# Single substitutions in a minibinder designed against a Rhodobacterales integron protein

The starting design was a 65-residue minibinder for which modelling found no reliable placement on its target, a Rhodobacterales protein annotated as Integron. All structures and effects on binding described here came from calculation, and none was measured.

Target sequence (possibly a single domain): MKNLLISATVATLCCSALAAQTSVEQSKSIPIMLLPDTDHGTCSIGLQVNQGGAELRSGPGTQFPVIAILEAGHVVSGCNEQDGWDGVIDGQDETCSIGISVATPRPYIGPCDSGWIDQNSLTSIYG

Starting design: QNFHDKTNKGRLMRRIQREVNQASEEEFQEVKERFQRMYPDSDPEIREFLERAIEEMEARFAAAQ

Predicted complex (target, then binder):
């Protein structure tokens, strides 16, 4: 009946499927935001993982993939918050390209692991 | 409202208040000691906020003292 559909579908499906999947994966993570701070520089809050450990996720919600598990007692740097989640960096100071002030909010693009942790899994220890 | 400030200082104050609100009587001494350790290195505004946070917990748990 419609053999044209089979031939055209194979070629079109291949190109469309690749483009769609690439776009979806690139949109699944929410970057940590560096915020202005006049006194202490970016990401100055020290947060310690509570008993039970914590899931580090690619975005601020349980709908985002877990990208690492952090053990109880591990310390991270708190940068921003969203929807009850902390945007954190696994590391401190200039080795993570944080601690220096920024003039406006901007996404973290630096060498250290970053992600989102449920605020109830963290306790403030300095800041 | 200062608690909703997007800066690090505003985030820290909101976090301290949440920790105060969630503290149980069993946790009270540990939370108080943690705030006291934060105090010397904090800005004057944060130091004042920590003092009020400790006073709030002390009043809440007065029967345990």

Each variant carried one substitution and was compared with the parent sequence, the best design up to that point.

## N8Q

N8Q, in the binder's first helix, was predicted to boost binding greatly and became the parent sequence. The binder now had a defined pose, in which Q8 hydrogen-bonded through its backbone to target D37, lay against target D37 and H40, and formed a hydrogen bond with the backbone of target C79. Glutamine's extra methylene may have brought the amide within reach of that backbone.

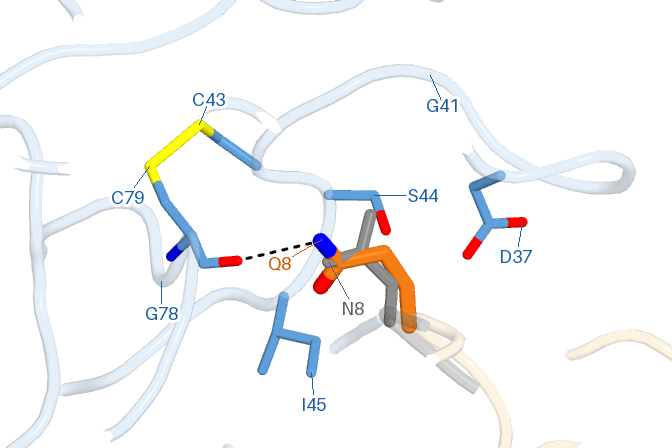
N8Q beside target D37, I45 and C79, with the old side chain in gray, the new one in orange and target residues in blue. Each close-up shows one of several predicted models, with close polar atoms joined by dashes; some don't hold up in repeat predictions, and the text doesn't count them.

## Q8T

Q8T was disfavored by the calculation, so glutamine stayed. T8 kept the backbone hydrogen bond to target D37, added another bond to that residue and touched target H40 and I45, but lost the link to target C79. Like asparagine, threonine may have been too short to span this site.

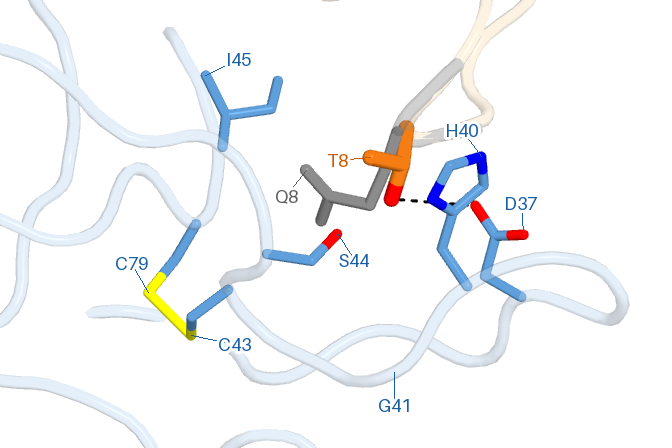
Q8T with target D37, H40, I45 and C79.

## R34E

R34E, in the second helix, was predicted to impair binding severely and was discarded. R34 had rested on target T123 and hydrogen-bonded to the backbone of target S124, whereas the variant could not be placed reliably. A shorter, negative side chain presumably could not replace arginine as a donor to the backbone.

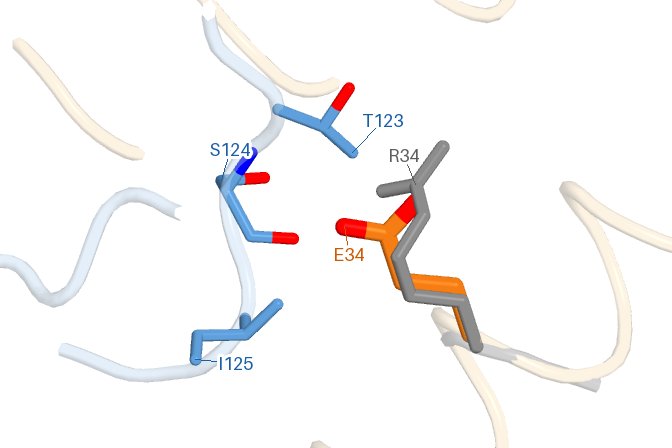
R34E near target T123, S124 and I125, with the variant laid onto the parent's pose.

## R15F

The calculation strongly disfavored R15F, in the first helix, and arginine was retained. R15 had formed a salt bridge with target D86 while lying against target L47 and S124. With phenylalanine the pose became uncertain, perhaps because a nonpolar ring left the carboxylate without a partner.

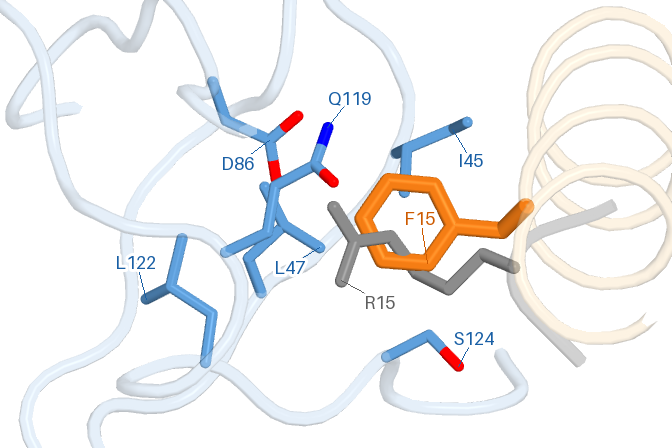
R15F among target L47, D86, L122 and S124.

## K6N

K6N, in the loop before the first helix, was predicted to improve binding and joined N8Q in the parent sequence. K6 had made no persistent contact, while N6 touched target L35. Binder Q8 gave up its packing on target D37 but gained contact with target I45 and hydrogen bonds to target H40 and the G127 backbone. Binder R11 lost its contacts with target I45 and G78. The benefit may have come from this resettling as much as from N6 itself.

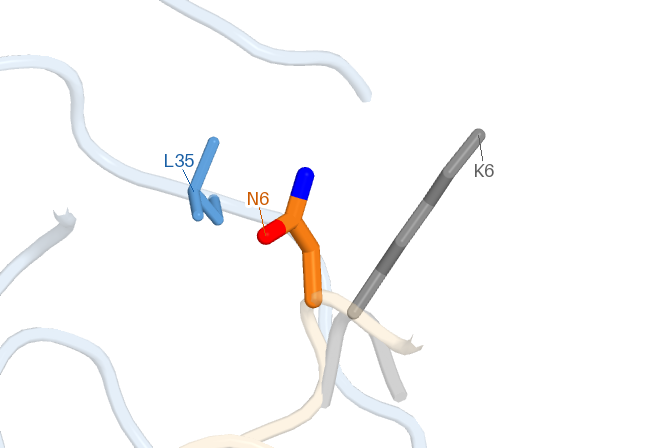
K6N next to target L35.

## N6F

N6F was predicted to bind far more weakly and was not kept. Although hydrophobic, F6 did not hold the contact with target L35. Binder Q8 lost its new interactions with target H40, I45 and G127 and returned to target D37, while binder K9 met target H40. Given the lysine result, a compact residue appeared to suit this loop.

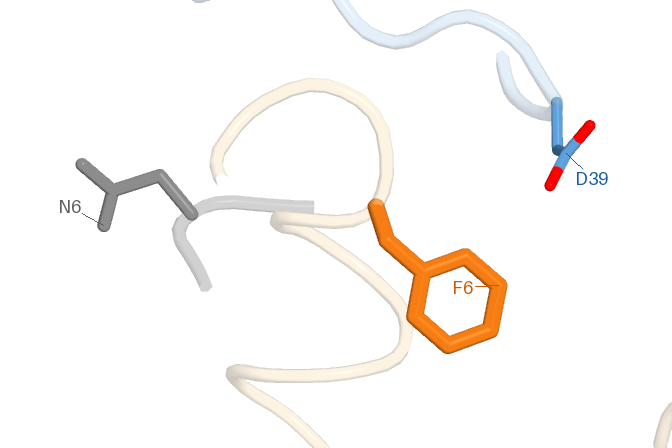
N6F and target D39, with the old binder laid onto the new pose.

## S42Q

A large predicted loss of binding followed S42Q, in the loop after the second helix, and serine remained. Both side chains only grazed target G127. Elsewhere, binder Q8 and D43 lost hydrogen bonds to target G127 and H40, respectively, and binder E19 lost its packing against target T123. The effect was probably indirect, perhaps through the shape of the loop.

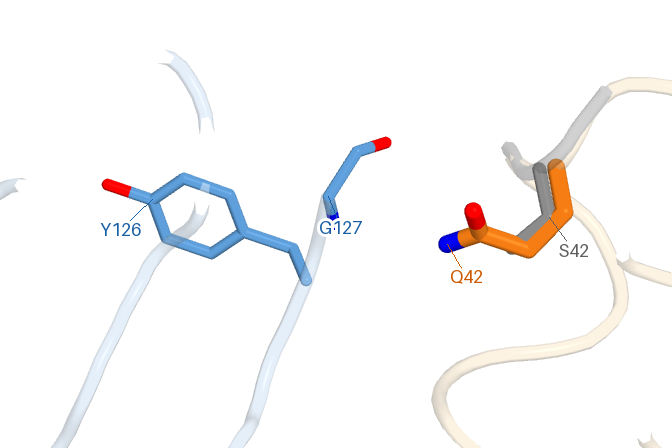
S42Q near target Y126 and G127.

## I16M

I16M, in the first helix, was predicted to diminish binding and was set aside. Neither residue made more than marginal contact with target S124, so local contacts did not explain the result. Binder R18 gained a salt bridge with target E81, but binder N6 left target L35, and binder Q8 traded contacts with target H40 and I45 for packing against target D37.

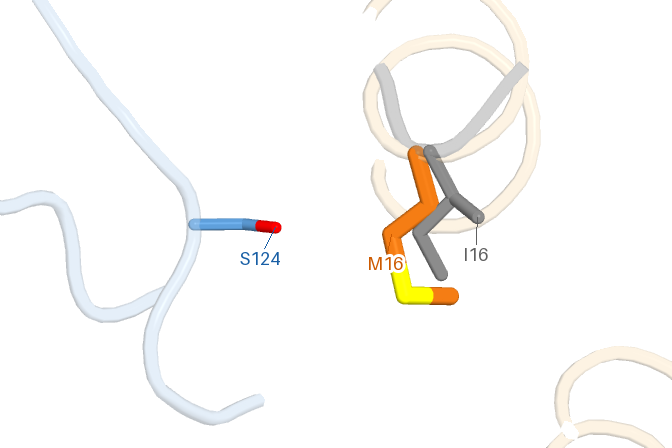
I16M beside target S124.

## R18M

R18M left predicted binding essentially unchanged, and the parent sequence was kept. Both residues lay against target Q119, suggesting that this first-helix contact did not need a charge. Binder R15 gained hydrogen bonds to the backbones of target Q119 and L122, possibly offsetting the loss of binder N6 and Q8 contacts with target L35, H40 and I45.

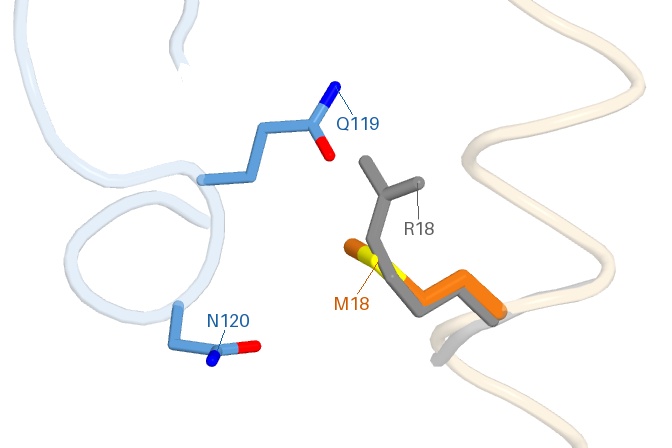
R18M with target Q119 and N120.

## R15H

R15H was predicted to bind much more tightly and entered the parent sequence alongside K6N and N8Q. Arginine's salt bridge with target D86 gave way to a hydrogen bond, and the imidazole nestled against target L47, D86 and L122. Contact with target S124 passed from position 15 to binder E19, while binder N6 and Q8 lost their links to target L35 and G127, respectively. Histidine seemed to combine a compact ring for the leucines with the polar partner for the aspartate that phenylalanine had lacked.

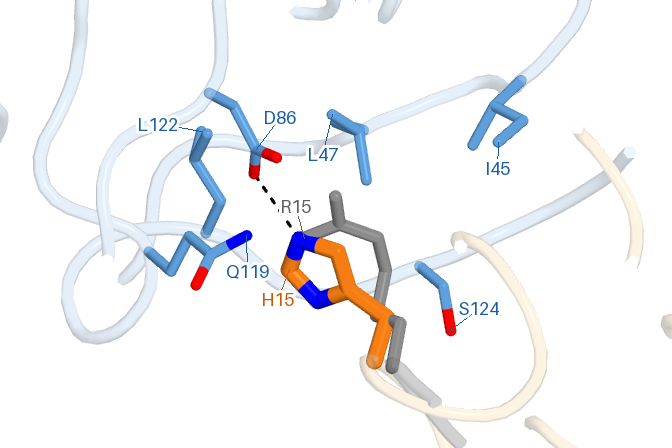
R15H among target L47, D86, L122 and S124.

## L12G

L12G was strongly disfavored by the calculation and was dropped. L12, in the first helix, had covered target I45 and G127, and without it no dependable pose emerged. Glycine removed that nonpolar contact and may also have loosened the helix.

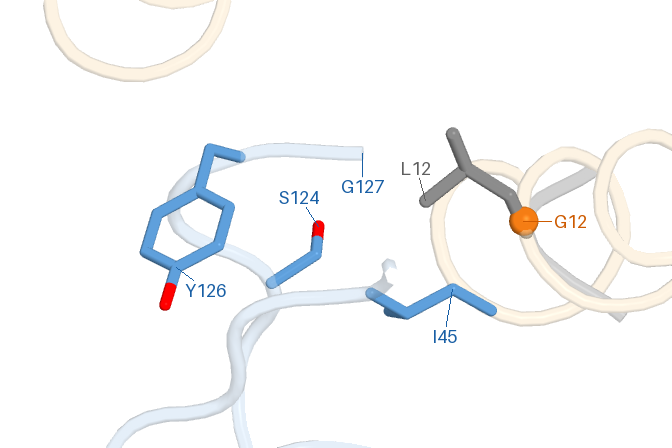
L12G facing target I45 and G127.

## E19K

Predicted binding fell sharply with E19K, which was not carried forward. E19, in the first helix, had lain along target T123 and S124 and hydrogen-bonded to both the backbone and side chain of the serine. The variant had no settled placement, plausibly because lysine cannot accept hydrogen bonds as a carboxylate does.

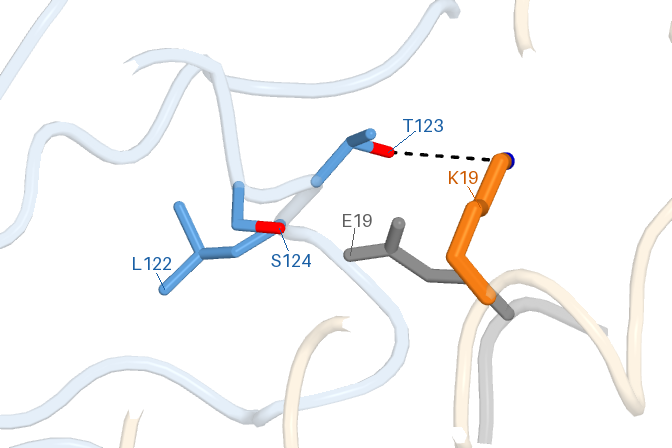
E19K near target L122, T123 and S124.

## M38W

M38W, in the second helix, was predicted to impair binding greatly, so methionine stayed. Both residues contacted target S124, I125 and Y126. Binder H15 gained contact with target S124, but binder K9 lost its salt bridge with target D39, and binder D43 its hydrogen bond to target H40. The bulky indole may have shifted the binder enough to break these distant pairs.

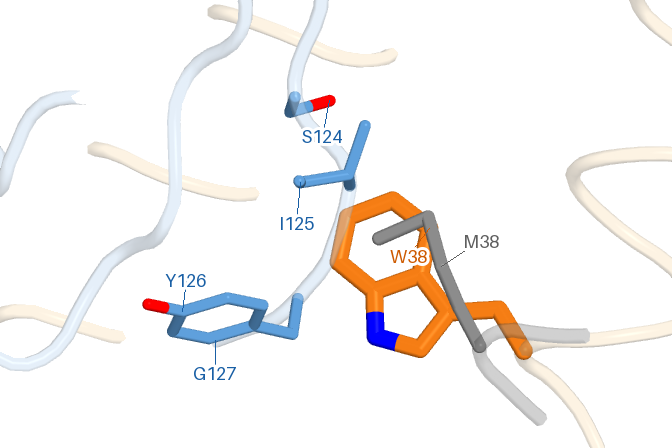
M38W against target S124, I125 and Y126.

## T7I

The calculation weighed heavily against T7I, in the N-terminal loop, and threonine was retained. T7 had only brushed target D37, whereas I7 hydrogen-bonded to it through the backbone. Binder Q8 gained packing against target D37 but lost its bond to target H40, and binder R11 exchanged its bond to the target C79 backbone for bonds to those of G78 and N80. These mixed changes did not clearly account for so large an effect.

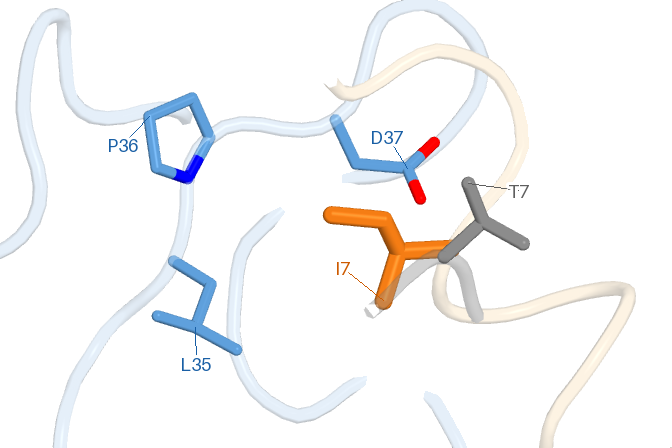
T7I alongside target L35, P36 and D37.

## R34I

R34I was predicted to diminish binding drastically and was rejected. Arginine's contacts with target T123 and S124 gave way to an uncertain pose, as they had with glutamate. Since a neutral replacement also fared poorly, the likely common cause was the loss of a long hydrogen-bond donor.

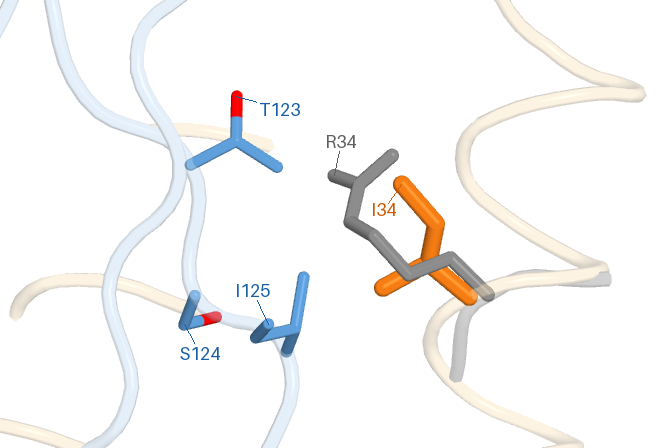
R34I near target T123, S124 and I125, with the variant laid onto the parent's pose.

## E19P

With E19P the binder was predicted to bind far more weakly, and the parent sequence stood. No reliable pose remained. Proline could not reproduce the side-chain hydrogen bonds to target S124 and probably also distorted the first helix.

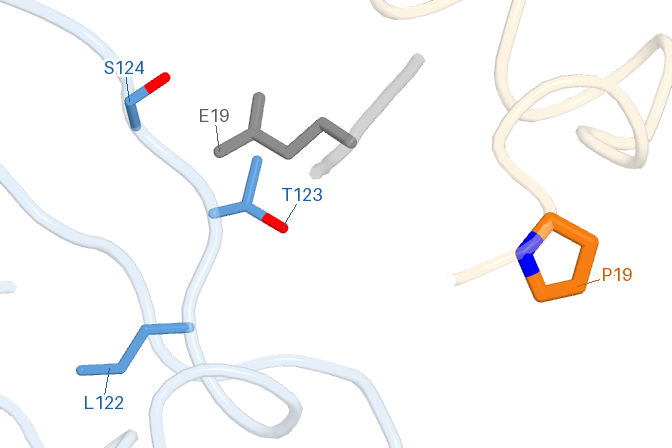
E19P near target L122, T123 and S124, with the variant laid onto the parent's pose.

## E19D

E19D was disfavored by the calculation, though less than lysine or proline, and glutamate was kept. D19 preserved both hydrogen bonds to target S124 and the contact with target T123, but no longer packed against the serine. Binder R34 gained contact with target I125. The carboxylate thus appeared to sustain the pose, with glutamate's extra length giving the closer fit.

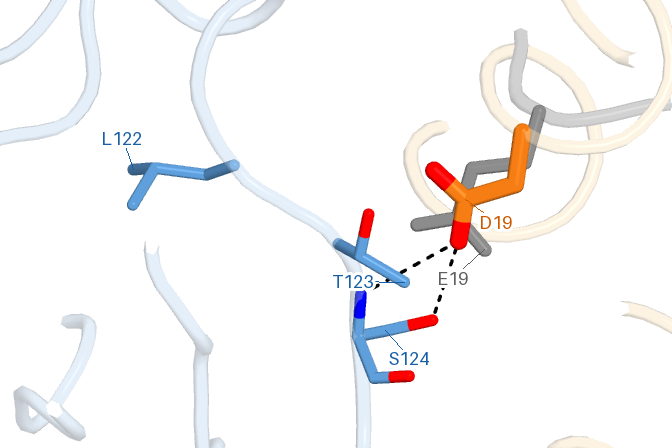
E19D with target L122, T123 and S124.

## The resulting design

The best design combined K6N, N8Q and R15H. It had a confidently modelled interface and was predicted to bind far more tightly than the starting design.

Final sequence: QNFHDNTQKGRLMRHIQREVNQASEEEFQEVKERFQRMYPDSDPEIREFLERAIEEMEARFAAAQ

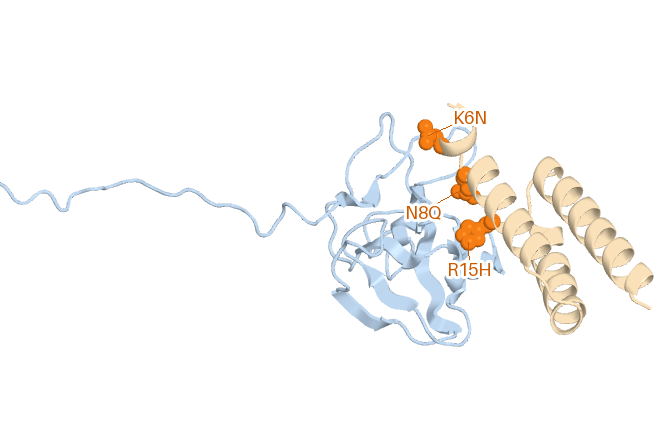
The whole final complex, with the target in pale blue, the binder in pale orange and side chains that differ from the start as orange spheres.

## What the predictions favor for this target

The first helix carried most of the modelled interface. The predictions favored glutamine over shorter polar residues at position 8, beside target D37, H40, S44 and I45, and leucine over glycine at 12, covering target I45 and G127. At 15 they favored histidine, which could bond to target D86 while fitting against target L47 and L122. Binder K9 and R14 paired with target D39 and E81, and binder R11, Q22 and D43 bonded to target C79, N120 and H40, respectively, although none of these five was varied.

The target strand from T123 to Y126 was best served by a carboxylate at 19, preferably glutamate, a long donor in arginine at 34, and flexible methionine at 38. Position 18 tolerated either arginine or methionine.

The predictions argued against reversing the charge at 19 or 34, removing the polar group at 15 or 34, introducing glycine at 12 or proline at 19, and adding bulk at 6 or 38. Residues with little direct contact also mattered, with N6, T7, I16 and S42 each favored over the alternatives tried.